The target is the eukaryotic N-terminal acetyltransferase NatA.

Target sequence: MNIRCARPEDLMNMQHCNLLCLPENYQMKYYFYHGLSWPQLSYVAEDQKGEIVGYVLAKMEEDSEDNPHGHITSLAVKRSHRRLGLAQKLMDQASYAMVECFKAKYVSLHVRISNRPALHLYTNTLKFEISEIEPKYYADGEDAYAMKRDLSSFAAQVSEVKVPSPDKIPCISKLEIVD

Starting minibinder sequence: DEEKQKQIDEMYDFLLDRAEELLNNPRYVKRQLESQGITEDELKREVYKYKDEAFKAYVKDVNQ

Predicted structure:
């Protein structure tokens, strides 16, 4: 498994993965909108054959320069590759890039209130907190949890890790994520 | 195929319009220069490079 920044040629395959995994489907223009505007913020998981098995699509919100924050537009991992920690790795990579590239203070997302596996991942593993319930957020009328993850400790953690690096390697995949 | 060519032409216009919208937005440009430590000319080249690569991949996909 390899986690890397999405390239322009990956965007169609990210849409394909979305269509297999989620009821919320986006037109290709929306993928290109994200990739062109924030090329640093979207990541893919690929298998040994280079096929995309998961992705995160993310953006920065344009609310305020004083409190910049990101948004996770879509996160998917193919059923065949779930429970390998890929969703966590993808989310952490996007969150890290938001801090490094855009000084994000927090990241937000929406999730179906019925999606218990995603809610468990977000609350227990990634330390998101529910900020609001948005009624009838989804097209079929289901409510969403609006959730936020504070990123301040994430930035401090990165600074501590960088201090000693004698060569390029200490936790190779995590440190390569830094840059 | 006229329908495929229409889709390709519409995507070309969308990508070009969006790239120019980004590069003409002073707030976006300032954020990218500061975050990446690059010049405005470098940003312009990277945005148009991304646009061109995205378009080529789209055309290839539509024609399959």
């Amino acid at each position: 498994m390899n986690i890397r920044c999405a390239r322009p040629e990956d965007l169609m395959n990210m849409q394909h993965c979305n269509l297999l995994c989620l009821p919320e489907n986006y037109q290709m223009k929306y993928y290109f909108y994200h990739g062109l505007s924030w090329p640093q913020l979207s990541y893919v998981a690929e298998d040994q054959k280079g096929e995309i098995v998961g992705y995160v699509l993310a953006k920065m919100e344009e609310d305020s320069e004083d409190n910049p924050h990101g948004h996770i537009t879509s996160l998917a991992v193919k059923r065949s590759h779930r429970r390998l920690g890929l969703a966590q790795k993808l989310m952490d990579q996007a969150s890290y890039a938001m801090v490094e590239c855009f000084k994000a203070k927090y990241v937000s997302l929406h999730v179906r209130i019925s999606n218990r596996p995603a809610l468990h991942l977000y609350t227990n593993t990634l330390k998101f907190e529910i900020s609001e319930i948005e009624p009838k957020y989804y097209a079929d009328g289901e409510d969403a949890y609006a959730m936020k993850r504070d990123l301040s400790s994430f930035a401090a953690q990165v600074s501590e890790v960088k201090v000693p690096s004698p060569d390029k390697i200490p936790c190779i995949s995590k440190l390569e994520i830094v840059d | 195929d006229e329908e495929k060519q229409k889709q390709i032409d519409e995507m070309y216009d969308f990508l070009l319009d969006r790239a120019e919208e980004l590069l003409n937005n002073p707030r976006y440009v300032k954020r990218q220069l500061e975050s990446q430590g690059i010049t405005e000319d470098e940003l312009k080249r990277e945005v148009y490079k991304y646009k061109d690569e995205a378009f080529k991949a789209y055309v290839k996909d539509v024609n399959q």

Every structure and binding outcome here is computed, and none has been measured.

## Candidate 1: position 35

Binder Ser35, on helix 2, touches target Cys101 and hydrogen-bonds to its backbone. How does p.Ser35Ile alter the interaction?

The predicted interaction is essentially unaltered. Isoleucine gives up the hydrogen bond but touches both target Cys101 and Phe102, perhaps an even trade. The starting design remains the template, the best design so far.

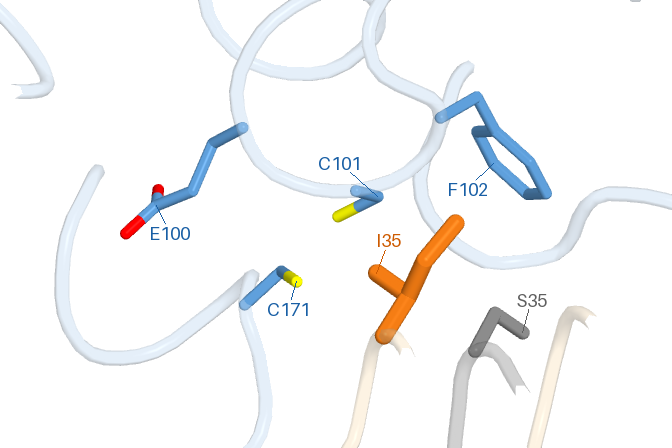
Mutation p.Ser35Ile beside target Cys101 and Phe102, with the old side chain gray, the new one orange and target residues blue. Throughout, dashed lines are the polar contacts of just the one model drawn; the text goes by what most predictions agree on, which may be fewer bonds.

## Candidate 2: position 57

Binder Ala57, on helix 3, rests against target Glu9. Is the p.Ala57Leu variant worse at binding than the template?

No, it is predicted to be better. Leucine reaches target Pro8 as well as Glu9, while binder Phe14 gains contact with target Tyr33 and binder Arg18 hydrogen-bonds to it. Either the local or the distant changes could account for the gain. This candidate becomes the template.

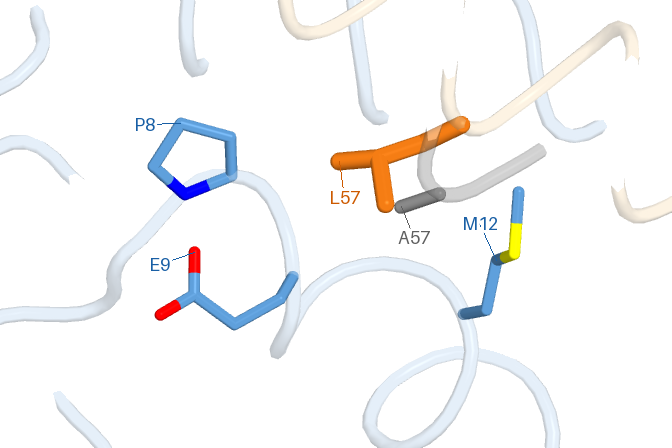
Mutation p.Ala57Leu with target Pro8, Glu9 and Met12.

## Candidate 3: positions 35, 36, 53 and 54

Binder Ser35 touches target Cys101, Gln36 meets target Ile172, Glu53 lies against target Pro8 near Glu9, and Ala54 meets target Phe32. Does p.Ser35Ile+p.Gln36Met+p.Glu53Lys+p.Ala54Leu make the association less stable?

No, the modelled association becomes more stable, and all four mutations enter the template. Ile35 contacts target Gln40, Cys101 and Phe102, and Met36 meets target Ser173. Lys53 keeps target Pro8, while Leu54 spans target Pro8 and Phe32. Fuller nonpolar packing and relief of repulsion from target Glu9 may both help, but no single mutation can take the credit.

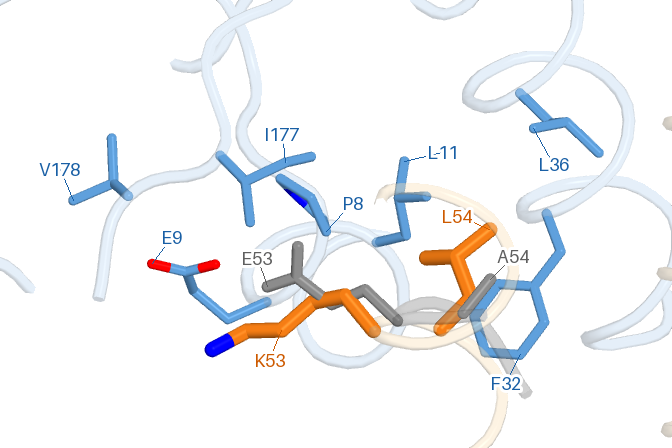
Mutations p.Glu53Lys+p.Ala54Leu with target Pro8, Glu9 and Phe32.

## Candidate 4: position 57

Binder Leu57 lies against target Pro8 and the acidic Glu9. What does p.Leu57Lys do to the interaction?

The computed interaction is diminished, so leucine stays. Lysine forms no salt bridge with target Glu9 and settles against Met12 instead. A long, positive side chain may fit poorly here despite the nearby acid, though the contacts do not establish why.

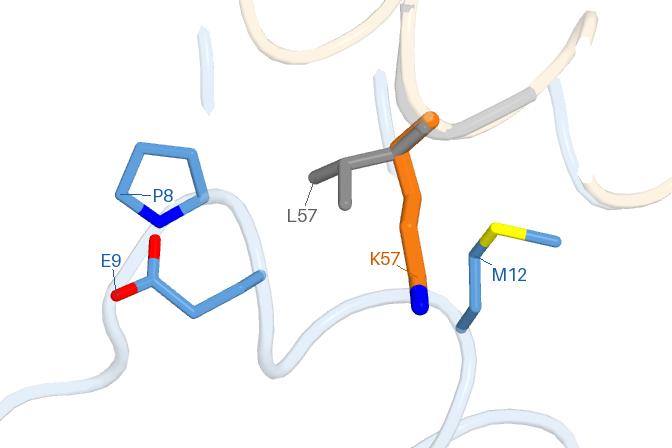
Mutation p.Leu57Lys with target Pro8, Glu9 and Met12.

## Candidate 5: position 11

Binder Met11, on helix 1, nestles against target Lys29 and Phe32. Does p.Met11Ala bind worse than the template?

Yes, it is predicted to be far worse. Alanine makes no lasting target contact, probably because a methyl group cannot reach the aromatic ring and lysine chain that methionine covers. Met11 is kept.

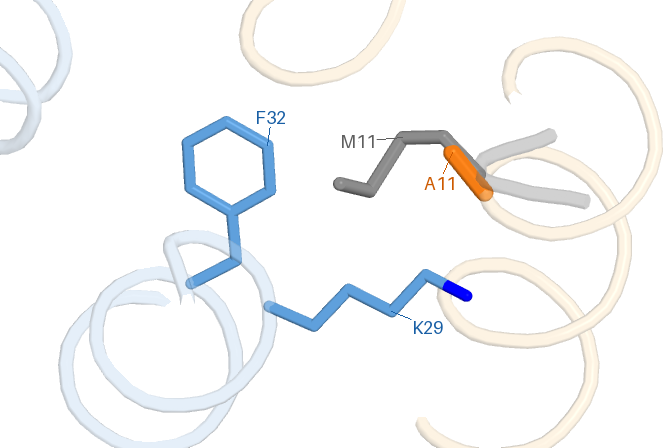
Mutation p.Met11Ala with target Lys29 and Phe32.

## Candidate 6: positions 19, 28, 31 and 59

Binder Ala19 grazes target Leu36, and binder Val59 has no steady partner. Binder Tyr28 and Arg31 hydrogen-bond to the target backbone at Ser37 and Cys101, respectively. Does p.Ala19Ser+p.Tyr28Thr+p.Arg31Gln+p.Val59Ala destabilize the association?

Yes, the association is expected to be much less stable, and the template stands. The binder cannot be placed reliably, so its new contacts are unknown. Shortening two side chains that reach the target backbone is a plausible cause, but the four effects cannot be separated.

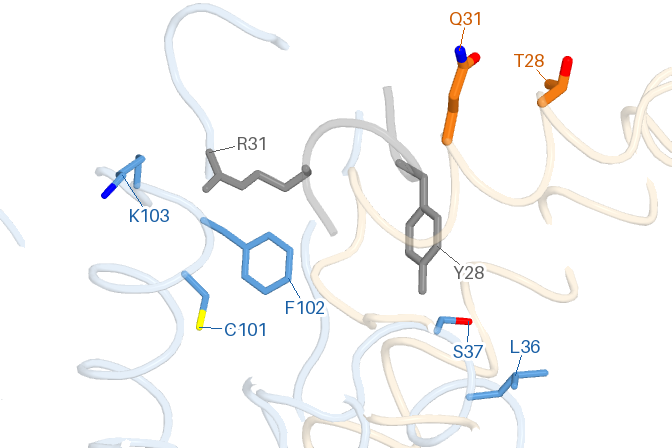
Mutations p.Tyr28Thr+p.Arg31Gln, overlaid on the template's pose, with target Ser37, Cys101 and Phe102.

## Candidate 7: positions 18, 19, 32 and 46

Binder Arg18 hydrogen-bonds to target Tyr33 and Ser37, and binder Gln32 to target Gln40. Binder Ala19 and Glu46 only brush target Leu36 and Leu175, respectively. How does p.Arg18Gln+p.Ala19Leu+p.Gln32Arg+p.Glu46Asp change the interaction?

The predicted interaction weakens, and nothing carries forward. Gln18 keeps only a contact with target Tyr33, while Leu19 and Asp46 remain marginal. Arg32 forms a salt bridge with target Glu62 and bonds to the target's Ser37 backbone, but binder Tyr28 and Arg31 lose their backbone bonds. The gains apparently fail to repay the disrupted network.

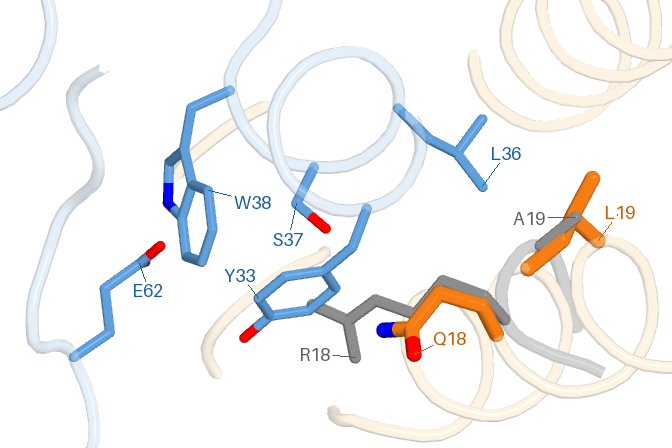
Mutations p.Arg18Gln+p.Ala19Leu with target Tyr33, Leu36 and Ser37.

## Candidate 8: positions 35, 46, 57 and 59

Binder Ile35 contacts target Gln40, Cys101 and Phe102, and Leu57 covers target Pro8 and Glu9. Binder Glu46 skims target Leu175, while binder Val59 lacks a steady contact. Is p.Ile35Ala+p.Glu46Leu+p.Leu57Ala+p.Val59Ala a worse binder than the template?

Yes, its computed binding is worse, so it is set aside. Ala35 retains only target Cys101, and Ala57 scarcely reaches target Met12, although Leu46 finds target Ile172. Undoing the earlier gain at position 57 probably contributes, but the other mutations may too.

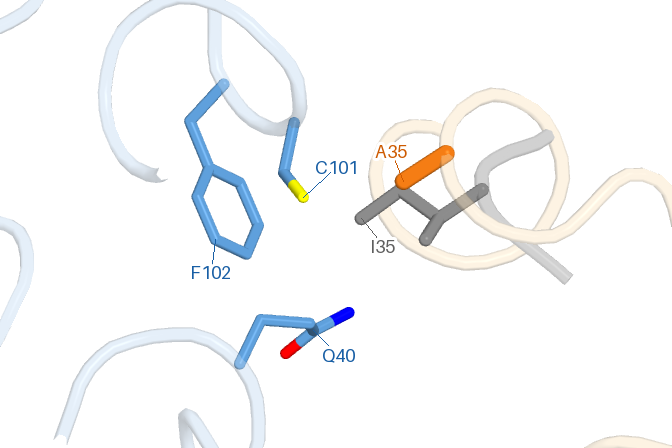
Mutation p.Ile35Ala with target Gln40, Cys101 and Phe102.

## Candidate 9: position 10

Binder Glu10 has no consistent contact with the target. Does p.Glu10Met make the association less stable?

No, predicted stability is about the same. Methionine finds no partner either, suggesting that this position lies outside the working interface. The template keeps Glu10.

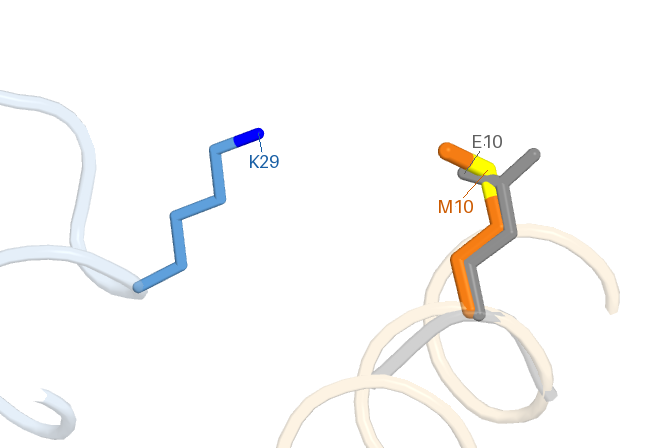
Mutation p.Glu10Met with target Lys29.

## Candidate 10: positions 10, 11, 18 and 57

Binder Glu10 is unengaged, whereas Met11 touches target Lys29 and Phe32, Arg18 bonds to target Tyr33 and Ser37, and Leu57 meets target Pro8 and Glu9. How does p.Glu10Lys+p.Met11Val+p.Arg18Met+p.Leu57Arg affect the interaction?

The modelled interaction is greatly diminished, and the template is retained. Lys10 stays unengaged, and Val11 hardly reaches target Phe32. Met18 lies against target Tyr33 and Leu36 without arginine's hydrogen bonds, while Arg57 gains one to target Asn13. Lost reach at position 11 is a likely contributor, given the result with alanine there.

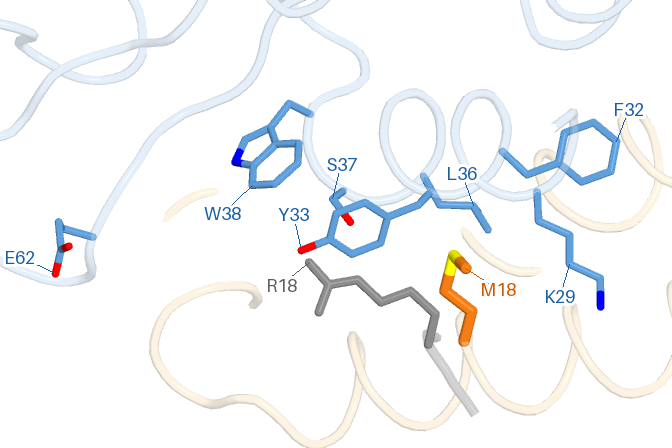
Mutation p.Arg18Met with target Tyr33, Leu36 and Ser37.

## Candidate 11: position 57

Binder Leu57 still sits against target Pro8 and Glu9. Is the p.Leu57Asp variant worse at binding?

No, it is predicted to be about equivalent, and leucine remains. Aspartate only grazes target Pro8, Glu9 and Met12, while binder Leu54 gains target Leu11. The contacts do not readily explain this tolerance, but it suggests that nonpolar packing at position 57 is dispensable.

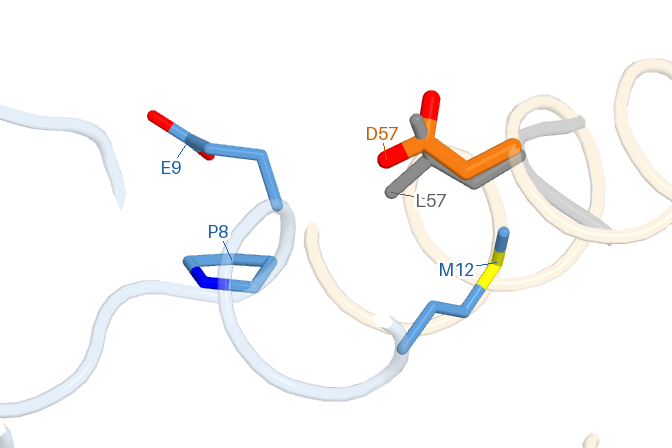
Mutation p.Leu57Asp with target Pro8, Glu9 and Met12.

## Candidate 12: position 54

Binder Leu54 bridges target Pro8 and Phe32. Does p.Leu54Arg make the association less stable?

Yes, the computed association is far less stable, so Leu54 stays. The binder shifts, leaving Arg54 in faint contact with target Leu175, and binder Tyr50 loses target Pro8 and Gly35. This nonpolar patch probably cannot accommodate a large charged group.

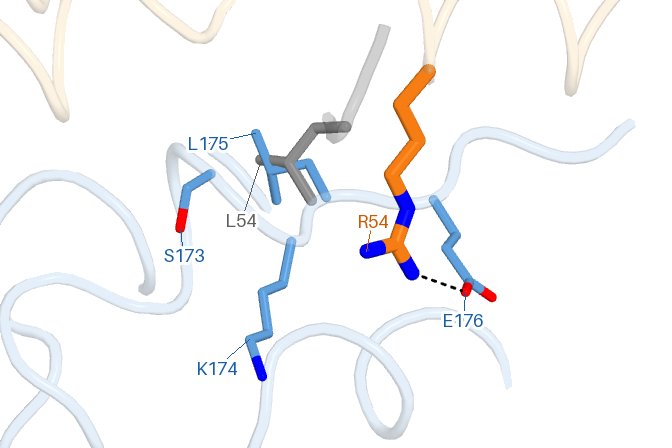
Mutation p.Leu54Arg, with the template overlaid on the new pose, near target Ser173, Lys174, Leu175 and Glu176.

## Candidate 13: position 36

Binder Met36 touches target Ser173. How does p.Met36Phe alter the interaction?

The interaction is predicted to diminish, and methionine is kept. Phenylalanine meets target Pro170 instead, and neighbouring binder Ile35 loses target Gln40. A rigid ring may fit this spot less easily than a flexible chain.

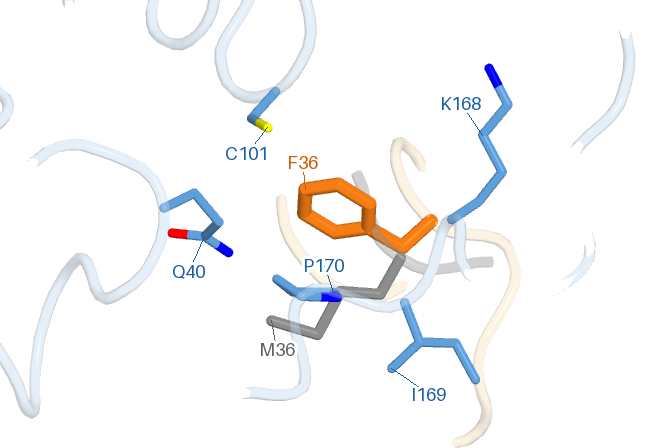
Mutation p.Met36Phe, with the template overlaid on the new pose, near target Gln40, Cys101 and Pro170.

## Candidate 14: position 61

Binder Asp61 leans on target Met12. Does p.Asp61Glu bind worse than the template?

No, expected binding is about equivalent. Glutamate keeps the same charge and partner, so its extra length seems to matter little. Asp61 remains.

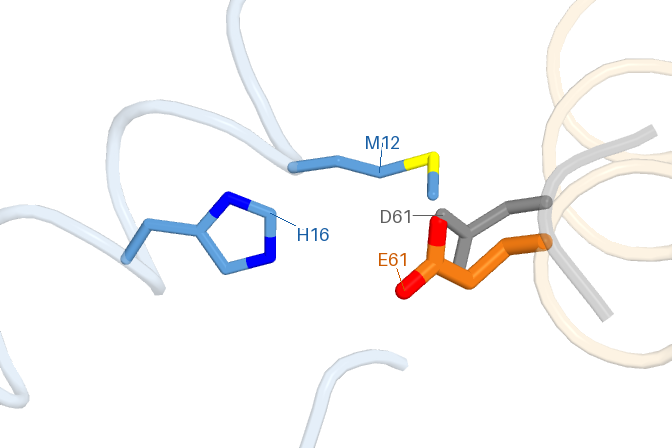
Mutation p.Asp61Glu with target Met12 and His16.

## Candidate 15: position 46

Binder Glu46 makes only glancing contact with target Leu175. Does p.Glu46Tyr destabilize the association?

No, modelled stability is about the same, and the template is unchanged. Tyrosine contacts target Pro39, Leu175 and Ile177, but binder Arg31 loses its bond to the target's Cys101 backbone. The gain and loss may cancel.

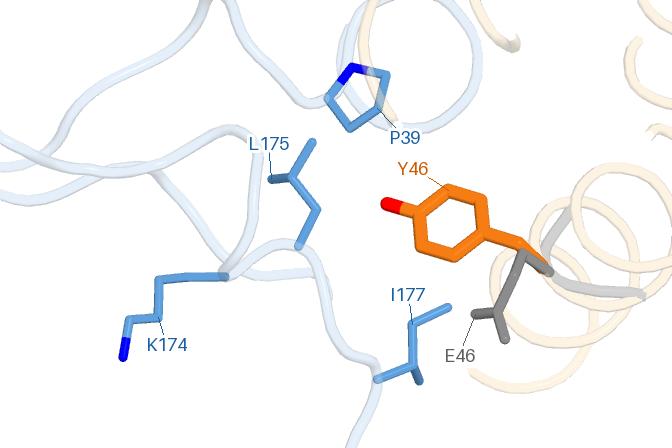
Mutation p.Glu46Tyr with target Pro39, Leu175 and Ile177.

## What the target wants

The best design overall is candidate 3, which carries p.Ser35Ile+p.Gln36Met+p.Glu53Lys+p.Ala54Leu+p.Ala57Leu and is predicted to bind better than the start.

Final sequence: DEEKQKQIDEMYDFLLDRAEELLNNPRYVKRQLEIMGITEDELKREVYKYKDKLFKLYVKDVNQ

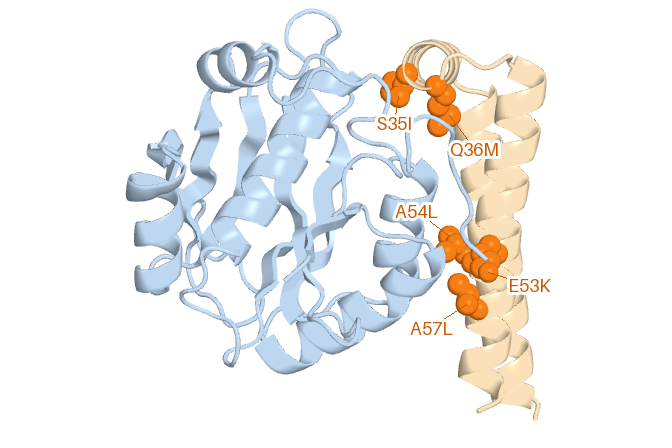
The final complex, with the target pale blue, the binder pale orange and side chains that differ from the start as orange spheres.

The predictions favor nonpolar side chains around target Phe32 and Pro8, most clearly a long methionine at binder position 11 and leucine at 54. They also appear to favor keeping the hydrogen bonds from binder Arg18 and Tyr28 to the target's Tyr33 and Ser37 region, though that evidence comes from combined mutations. Binder Ile35, flexible Met36 and Lys53 are favored as part of a group, with Ile35 alone making little difference. At binder position 57, leucine outperforms alanine, yet aspartate does about as well as leucine.

The predictions disfavor trimming Met11 to alanine, or placing arginine at 54, lysine at 57 or phenylalanine at 36. The single mutations at binder positions 10, 46 and 61 bring no clear predicted benefit, even where they add contacts.